Side-chain replacements in an antibody Fv against Corynebacterium HicA toxin

Target, the HicA toxin: MTRGFPTCSYKKIERIVRKYAGDPLRCNGSHCTYESPLNGKRFTLPKRAKDFKTHTVRKILVKDLGLSVEQAIQEVS

Starting Fv: VH: QVQLVQSGAEVKKPGASVKVSCKASGYTFTDYTVNWMRQAPGQGLEWMGWIDSNDLSTTYADKFQGRVTFTLDTSISTAYMELSRLRSDDTAVYYCARTEDDTEDDELTTIWGQGTLVTVSS VL: DVVMTQSPLSLPVTLGQPASISCRSSQSLSNEYVDAVVHWYLQKPGQSPQLLIYEVPYRASGVPDRFSGSGSGTDFTLKISRVEAEDVGVYYCMQESVTPNTFGQGTKLEIK

Predicted starting complex, target first:
Amino acid sequence: MTRGFPTCSYKKIERIVRKYAGDPLRCNGSHCTYESPLNGKRFTLPKRAKDFKTHTVRKILVKDLGLSVEQAIQEVS
Amino acid sequence: QVQLVQSGAEVKKPGASVKVSCKASGYTFTDYTVNWMRQAPGQGLEWMGWIDSNDLSTTYADKFQGRVTFTLDTSISTAYMELSRLRSDDTAVYYCARTEDDTEDDELTTIWGQGTLVTVSS
Amino acid sequence: DVVMTQSPLSLPVTLGQPASISCRSSQSLSNEYVDAVVHWYLQKPGQSPQLLIYEVPYRASGVPDRFSGSGSGTDFTLKISRVEAEDVGVYYCMQESVTPNTFGQGTKLEIK
């Protein structure tokens, strides 16, 4: 499978985020806050039924979580 | 909701420098980029580069490398572009544009400032 | 640098009719690993540019659904299903896939 960033469900994104950042620091309703060990950033992941757009998938995995573009694509592929 | 207000028009002589400010107002995110563009009279848009709010890293288009500097003061939400060694073909309207990626709304927003006319004449 | 070539450069349109603007890059902006990053802007007379379509095909917030963007590789298209008077201005595509970012030359849309 060789593709750029896809849309992704919340469930799939959460699984990837937990793989690298572990359990959230806290959750407030549908919003869970994580801290990434890769870059020290805290970010909130909102639970939702609609898939995230490609730019949001990239933002969460690359900017927030700190994966390289290549790593992030591998995780979502 | 978010507005970018740029500093006023400037008239400069060749060889001078100009510094344009770009202040954001309203609710904003902490994770954004500021792009700088210019538009010579009657011409199209030209990208000059960008600055990232997170690490203040900059990328300059090659033709401006060595003459342009971007800075960002996040405490007052203001970006600056300084262009040195001005020449007559630097006469243009200079624009800032701020891009925010909103995970909550799954939206990417880009807002442009009103533009700053810089006239370089002998 | 990637050259973005727009066509047509001048686009007179009758109110209520569709319009289509093409933007072609001098090299592919996408591959099997990375999607193209192409945006569309409108500069109305006397105004600064405004975002219409970001990272094709996504429509910016507040932009009417009569605007749509599509394309990949080297070919990108902006469509307006029914042109209105407020759509007058110069349309620019811009690529952000390859540094430096580059704009097309602009397409002036006007009502005939």
């Amino acid at each position: 499978m060789t593709r750029g960033f896809p849309t992704c469900s919340y469930k799939k994104i959460e699984r990837i985020v937990r793989k690298y950042a572990g359990d959230p620091l806290r959750c407030n309703g549908s919003h869970c806050t994580y801290e990434s060990p890769l870059n020290g950033k805290r970010f909130t992941l909102p639970k939702r039924a609609k898939d995230f757009k490609t730019h949001t998938v990239r933002k969460i995995l690359v900017k927030d979580l700190g994966l390289s573009v290549e790593q992030a694509i591998q995780e979502v592929s | 909701q978010v507005q970018l207000v740029q500093s006023g028009a400037e008239v400069k002589k060749p060889g001078a420098s100009v510094k344009v400010s770009c202040k954001a107002s309203g609710y904003t995110f902490t994770d954004y980029t500021v792009n700088w563009m210019r538009q010579a009279p009657g011409q199209g848009l030209e990208w000059m580069g960008w600055i990232d709010s997170n690490d203040l890293s900059t990328t300059y288009a090659d033709k401006f490398q060595g003459r342009v500097t971007f800075t960002l003061d996040t405490s007052i939400s203001t970006a600056y572009m300084e262009l040195s060694r001005l020449r007559s073909d630097d006469t243009a309207v200079y624009y800032c544009a701020r891009t925010e990626d909103d995970t909550e709304d799954d939206e990417l927003t880009t807002i442009w400032g009103q533009g700053t006319l810089v006239t370089v004449s002998s | 640098d990637v050259v973005m070539t727009q066509s047509p450069l001048s686009l007179p349109v009758t109110l209520g009719q569709p319009a289509s603007i093409s933007c072609r890059s001098s090299q592919s902006l996408s591959n099997e690993y990375v999607d193209a990053v192409v945006h569309w802007y409108l500069q109305k007379p006397g105004q600064s540019p405004q975002l219409l379509i970001y990272e094709v095909p996504y429509r910016a917030s507040g932009v009417p659904d009569r605007f749509s963007g599509s394309g990949s590789g080297t070919d990108f298209t902006l469509k307006i299903s029914r042109v209105e008077a407020e759509d007058v201005g110069v349309y620019y595509c811009m690529q952000e896939s390859v540094t430096p970012n580059t704009f097309g030359q602009g397409t002036k849309l006007e009502i005939k």

H: and L: mark the binder's heavy and light chains, each numbered sequentially, and unprefixed residues belong to the target. All structures and changes in binding were computed, not measured.

The site centred on a lysine- and arginine-rich stretch from Pro46 to Asp64. From CDR-H3, H:Asp106 formed a salt bridge with Arg48, H:Glu107 formed one with Lys53, and H:Thr103 lay against Pro46, Thr56 and Ile60. H:Asp101, H:Leu108, L:Tyr54 and L:Glu55 surrounded the helical residue His55.

Trial 1. H:Thr33 to Gln, H:Asp101 to Lys and H:Asp106 to Trp, applied to the starting design as the first reference, yielded a much looser predicted binder. No reliable pose emerged. H:Thr33 had only grazed Lys63, but H:Asp101 had touched Lys59 and H:Asp106 had paired with Arg48. Trading two acids for a positive charge and a bulky ring probably suited this basic surface poorly.

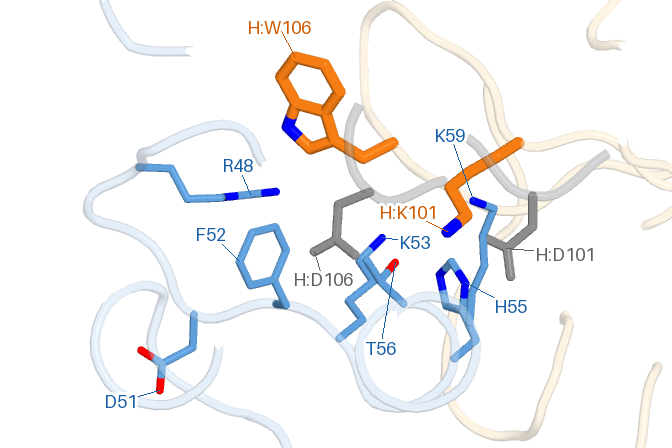
H:Asp106 to Trp and H:Asp101 to Lys overlaid on the reference pose, with old side chains gray, new ones orange, and target residues, including Arg48, Lys53 and Lys59, blue. These views use one predicted model apiece and draw its polar contacts as dashes; only those that persist from model to model count as bonds in the text.

Trial 2. The predicted effect of H:Asp101 to Thr, H:Glu104 to Asp and H:Glu107 to Asp was reduced engagement relative to the reference. The original residues had made, respectively, hydrogen bonds to His55 and His31 and a salt bridge to Lys53. Aspartate keeps glutamate's charge with less reach, which may have mattered, but the variant could not be placed with confidence.

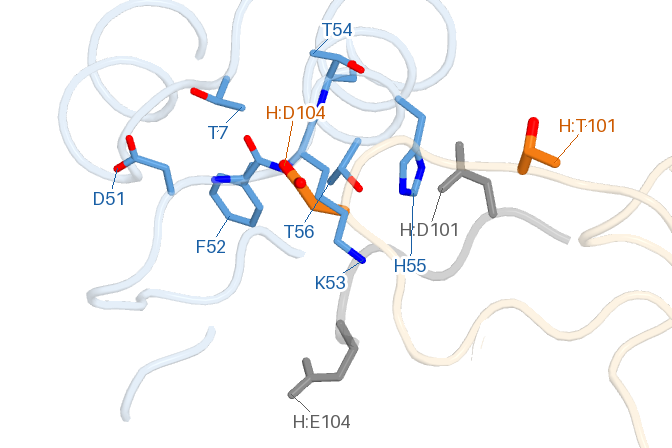
H:Glu104 to Asp and H:Asp101 to Thr overlaid on the reference pose, with Lys53, His55 and Thr56.

Trial 3. For H:Asp31 to Trp, H:Asp101 to Leu and L:Glu32 to His, predicted affinity declined from the reference. H:Asp31 had sat near the like-charged Asp64, and L:Glu32 had lacked a steady partner. Any relief of repulsion was perhaps outweighed because leucine could not reproduce the H:Asp101 hydrogen bond to His55. The new pose was uncertain.

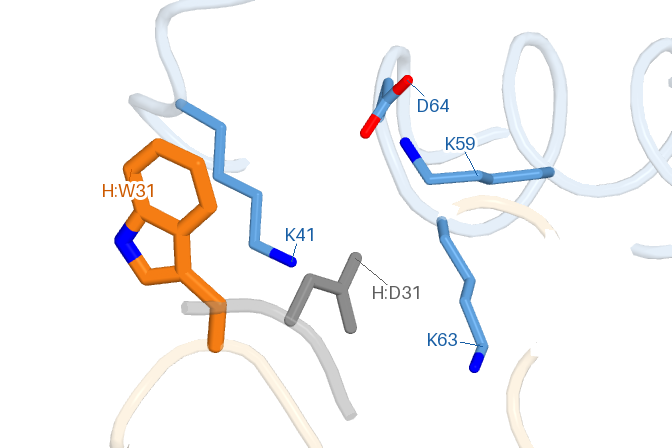
H:Asp31 to Trp overlaid on the reference pose, with Lys41, Lys59, Lys63 and Asp64.

Trial 4. H:Glu104 to Gly and H:Glu107 to Asp yielded a looser predicted binder. Glycine left no side chain to bond with His31 and may have made the loop more flexible, while aspartate may have fallen short of Lys53. With two replacements and no dependable pose, the cause stayed open.

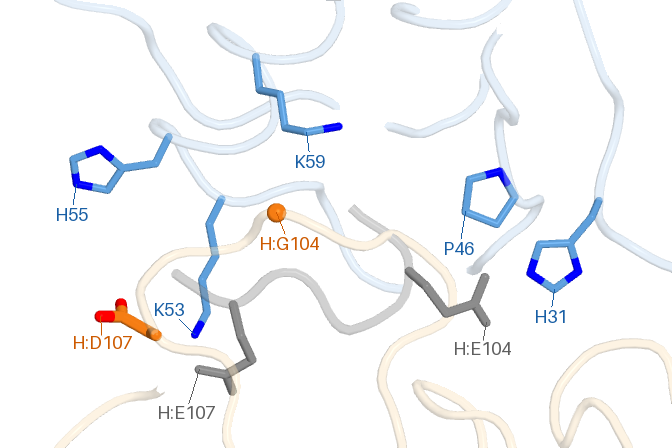
H:Glu107 to Asp and H:Glu104 to Gly, with His31, Lys53 and His55.

Trial 5. With H:Asn54 to Gln and L:Asp35 to Asn, modelled engagement improved on the reference. In CDR-H2, asparagine had only brushed Lys41, whereas the longer glutamine hydrogen-bonded to it. In CDR-L1, faint contact with Gly4 and Phe5 gave way to a hydrogen bond between the backbones of L:Asn35 and Phe5. L:Tyr33 also gained contact with Ser77, and L:Glu96 with Arg3. Either replacement could have been responsible, and both entered the reference.

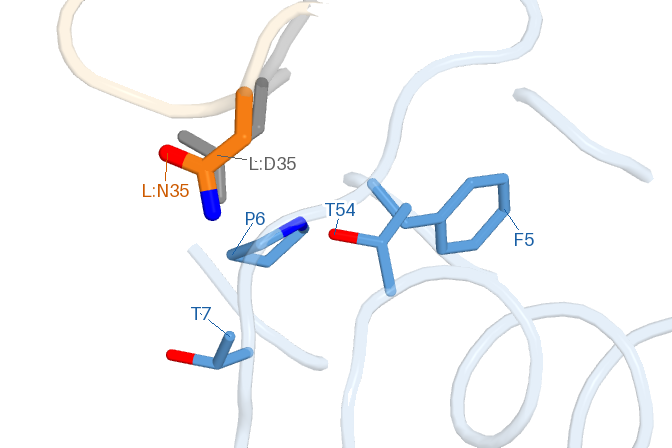
L:Asp35 to Asn, with the earlier binder overlaid on the new pose near Phe5, Pro6 and Thr7.

Trial 6. For H:Glu107 to Asn alone, computed affinity fell below the reference. By then this glutamate scarcely touched Lys53 and His55, and the variant had no trustworthy pose, so direct contacts did not explain the loss. Its negative charge may have attracted the basic patch from a distance, although the earlier aspartate variants, which carried other replacements, had also lost ground.

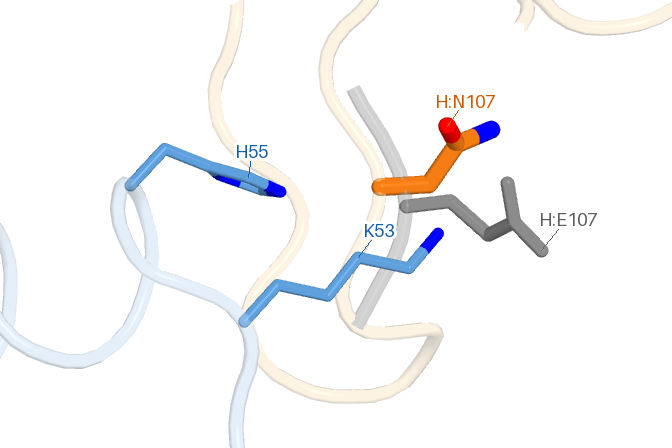
H:Glu107 to Asn, with Lys53 and His55.

Trial 7. H:Thr103 to Val, L:Asn31 to Thr and L:Val34 to Phe yielded a tighter predicted binder. Valine, with a methyl in place of threonine's hydroxyl, gave up a hydrogen bond to Lys59 but nestled against Pro46, Thr56, Lys59 and Ile60. L:Phe34 kept contact with Phe5 and Ile73, left Gly4, and reached Arg3 and Val69. Both plausibly suited these largely nonpolar surroundings, though neither was tested alone. Position L:31 had no stable contact before or after, and L:Glu96 shifted from Arg3 to Thr2. All three replacements were kept.

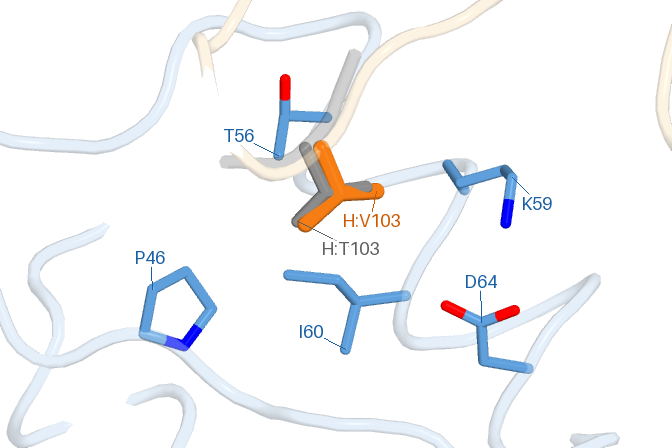
H:Thr103 to Val, with Pro46, Thr56, Lys59 and Ile60.

Trial 8. The predicted effect of H:Asp106 to His and L:Phe34 to Glu was sharply reduced engagement. Besides pairing with Arg48, the aspartate had rested against Phe52 and hydrogen-bonded to Thr56 and the Lys53 backbone. Histidine was unlikely to sustain that network, and glutamate brought a charge to the position facing Phe5, Val69 and Ile73. No reliable pose was available to check either inference.

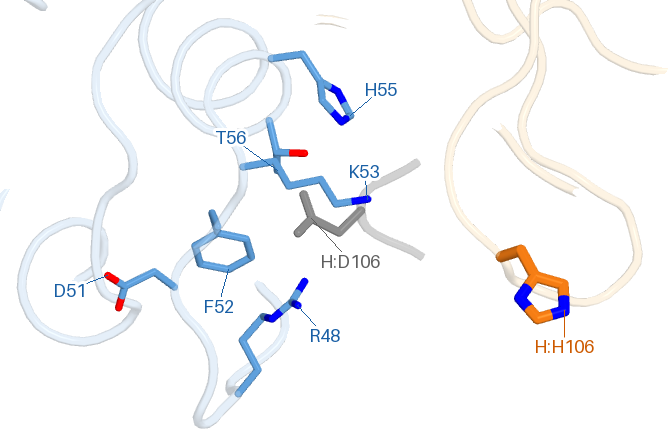
H:Asp106 to His overlaid on the reference pose, with Arg48, Phe52, Lys53 and Thr56.

Trial 9. For H:Leu108 to Gln, predicted affinity declined steeply. Glutamine still lay against His55, and H:Asp31 even gained a salt bridge to Lys41, so the contacts did not account for the result. One possibility was that leucine covered the histidine ring without the cost of stripping water from a polar amide.

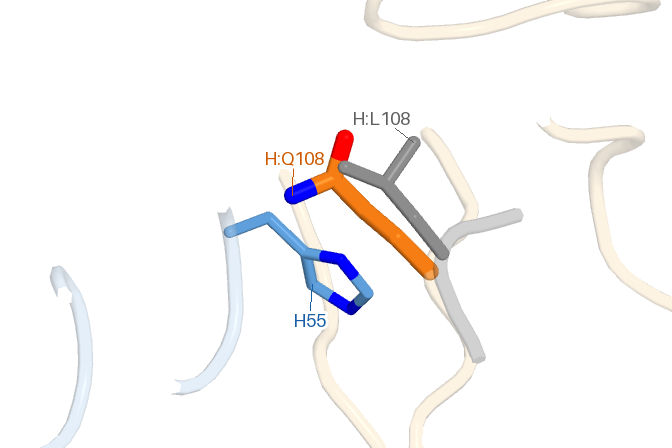
H:Leu108 to Gln, with His55.

Trial 10. L:Tyr54 to His and L:Val98 to Lys yielded a far looser modelled binder. At framework position L:54, the smaller ring stayed against His55 but lost tyrosine's hydrogen bond to Lys53. Position L:98 made no lasting contact in either form, yet nearby L:Glu96 lost its hold on Thr2. The missing bonds, or added positive charge near a basic target, could have contributed.

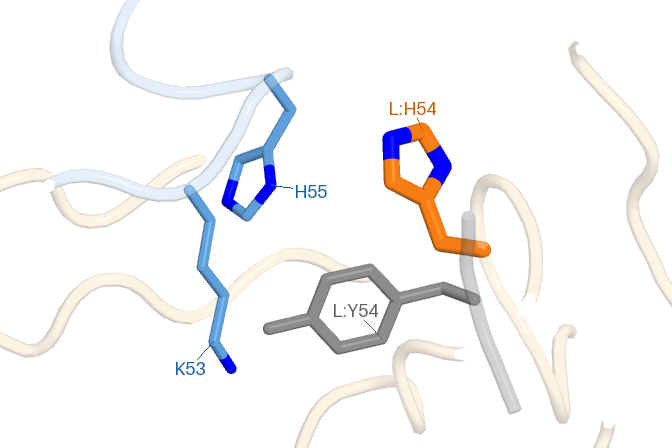
L:Tyr54 to His, with Lys53 and His55.

Trial 11. With H:Gln54 to Asp, H:Val103 to Asp and L:Phe34 to Ile, computed engagement dropped far below the reference. The glutamine had bonded to Lys41, and the other two had covered mostly nonpolar patches. A carboxylate against Pro46 and Ile60 would probably be costly despite the nearby lysines, and isoleucine offered less surface than phenylalanine. The new contacts could not be established.

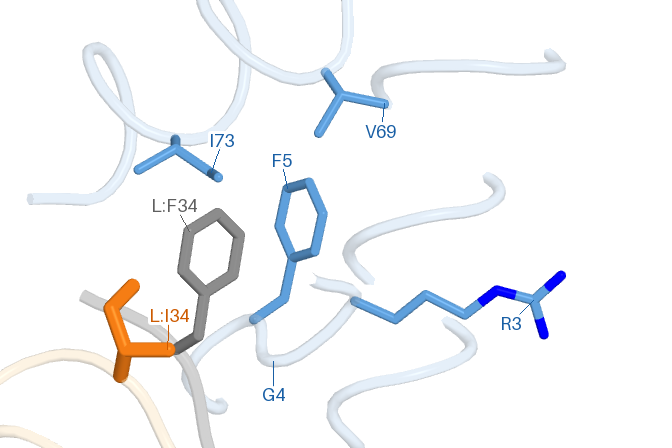
L:Phe34 to Ile, with Arg3, Phe5, Val69 and Ile73.

Trial 12. For H:Asp106, H:Leu108 and L:Asn35, each to Tyr, expected affinity showed a large decline. These residues had supplied the Arg48 salt bridge, contact with His55, and hydrogen bonds to the backbone of Gly4 and Phe5. Three large rings may have crowded the interface while removing a useful charge, though the pose was unresolved.

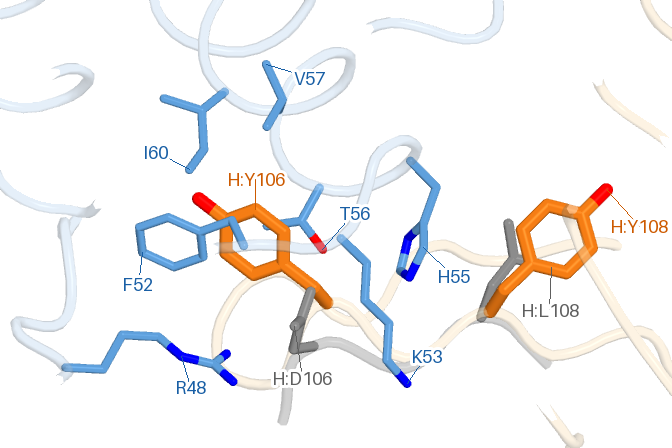
H:Asp106 to Tyr and H:Leu108 to Tyr overlaid on the reference pose, with Arg48, Lys53 and His55.

Trial 13. H:Asp101 to Gln and L:Tyr33 to Val yielded a much weaker predicted binder. The aspartate had hydrogen-bonded to His55 beside Lys59, and the tyrosine had leaned on Ile73 and Ser77. No convincing pose was found. Lysine, threonine, leucine and glutamine at H:101 had all appeared in losing variants, suggesting that the acid mattered, but always alongside other replacements.

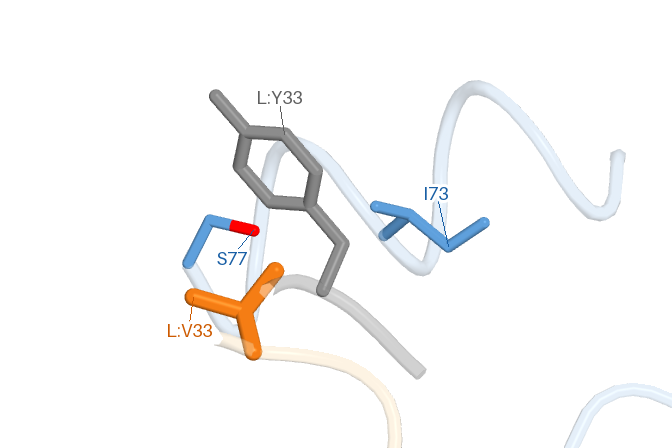
L:Tyr33 to Val overlaid on the reference pose, with Ile73 and Ser77.

Trial 14. The predicted effect of L:Tyr54 to Gly and L:Tyr58 to Pro was greatly reduced engagement. Together the tyrosines had covered Lys53, Thr54 and His55. Both rings were gone, and glycine and proline may also have disturbed the backbone around CDR-L2. The variant's placement remained uncertain.

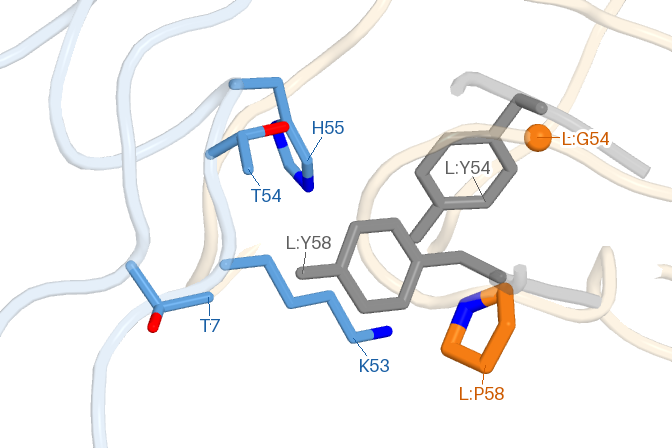
L:Tyr58 to Pro and L:Tyr54 to Gly overlaid on the reference pose, with Lys53, Thr54 and His55.

Trial 15. For L:Tyr33 to Asn, predicted affinity improved greatly over the reference, and the replacement was kept. Tyrosine had rested on Ile73 and Ser77, whereas asparagine only skimmed Gly4 and Ile73, so local contacts did not explain the gain. Elsewhere, H:Asp31 gained a salt bridge to Lys41 and L:Tyr58 a hydrogen bond to the Thr54 backbone, while H:Val103 lost contact with Lys59. The Fv may have settled differently. Small size was no guarantee, since valine here had lost when combined with H:Asp101 to Gln.

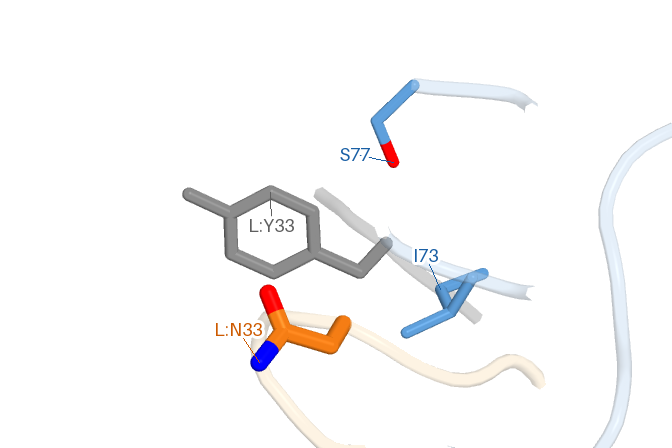
L:Tyr33 to Asn, with Ile73 and Ser77.

This last design was the best overall, predicted to bind far better than the start. It carried H:Asn54 to Gln, H:Thr103 to Val, L:Asn31 to Thr, L:Tyr33 to Asn, L:Val34 to Phe and L:Asp35 to Asn.

Final Fv: VH: QVQLVQSGAEVKKPGASVKVSCKASGYTFTDYTVNWMRQAPGQGLEWMGWIDSQDLSTTYADKFQGRVTFTLDTSISTAYMELSRLRSDDTAVYYCARTEDDVEDDELTTIWGQGTLVTVSS VL: DVVMTQSPLSLPVTLGQPASISCRSSQSLSTENFNAVVHWYLQKPGQSPQLLIYEVPYRASGVPDRFSGSGSGTDFTLKISRVEAEDVGVYYCMQESVTPNTFGQGTKLEIK

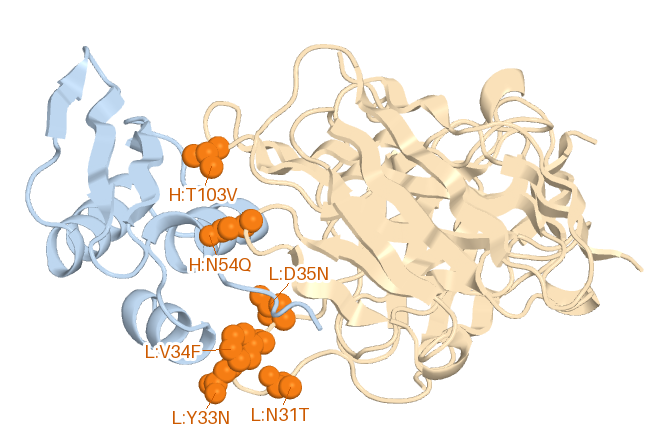
The final complex, with the target pale blue, the binder pale orange and side chains that differ from the start as orange spheres.

The predictions favored an acidic CDR-H3 against this basic site, with H:Asp106 at Arg48, H:Asp101 at His55 and Lys59, H:Glu104 at His31 and H:Glu107 near Lys53. Of these, only H:Glu107 was tested alone. They also favored nonpolar side chains at H:Leu108 against His55, H:Val103 against Pro46 and Ile60, and L:Phe34 against Val69 and Ile73, with the rings of L:Tyr54 and L:Tyr58 along Lys53 to His55. At the edges, the preferred design used neutral amides at H:Gln54, L:Asn33 and L:Asn35, with an individual benefit isolated only for L:Asn33. Judged mostly from combined replacements, the things to avoid were removing or shortening the CDR-H3 acids, putting polar or charged groups at the nonpolar contacts, crowding H:106 and H:108 with rings, and stripping the two tyrosines from the Lys53 to His55 stretch.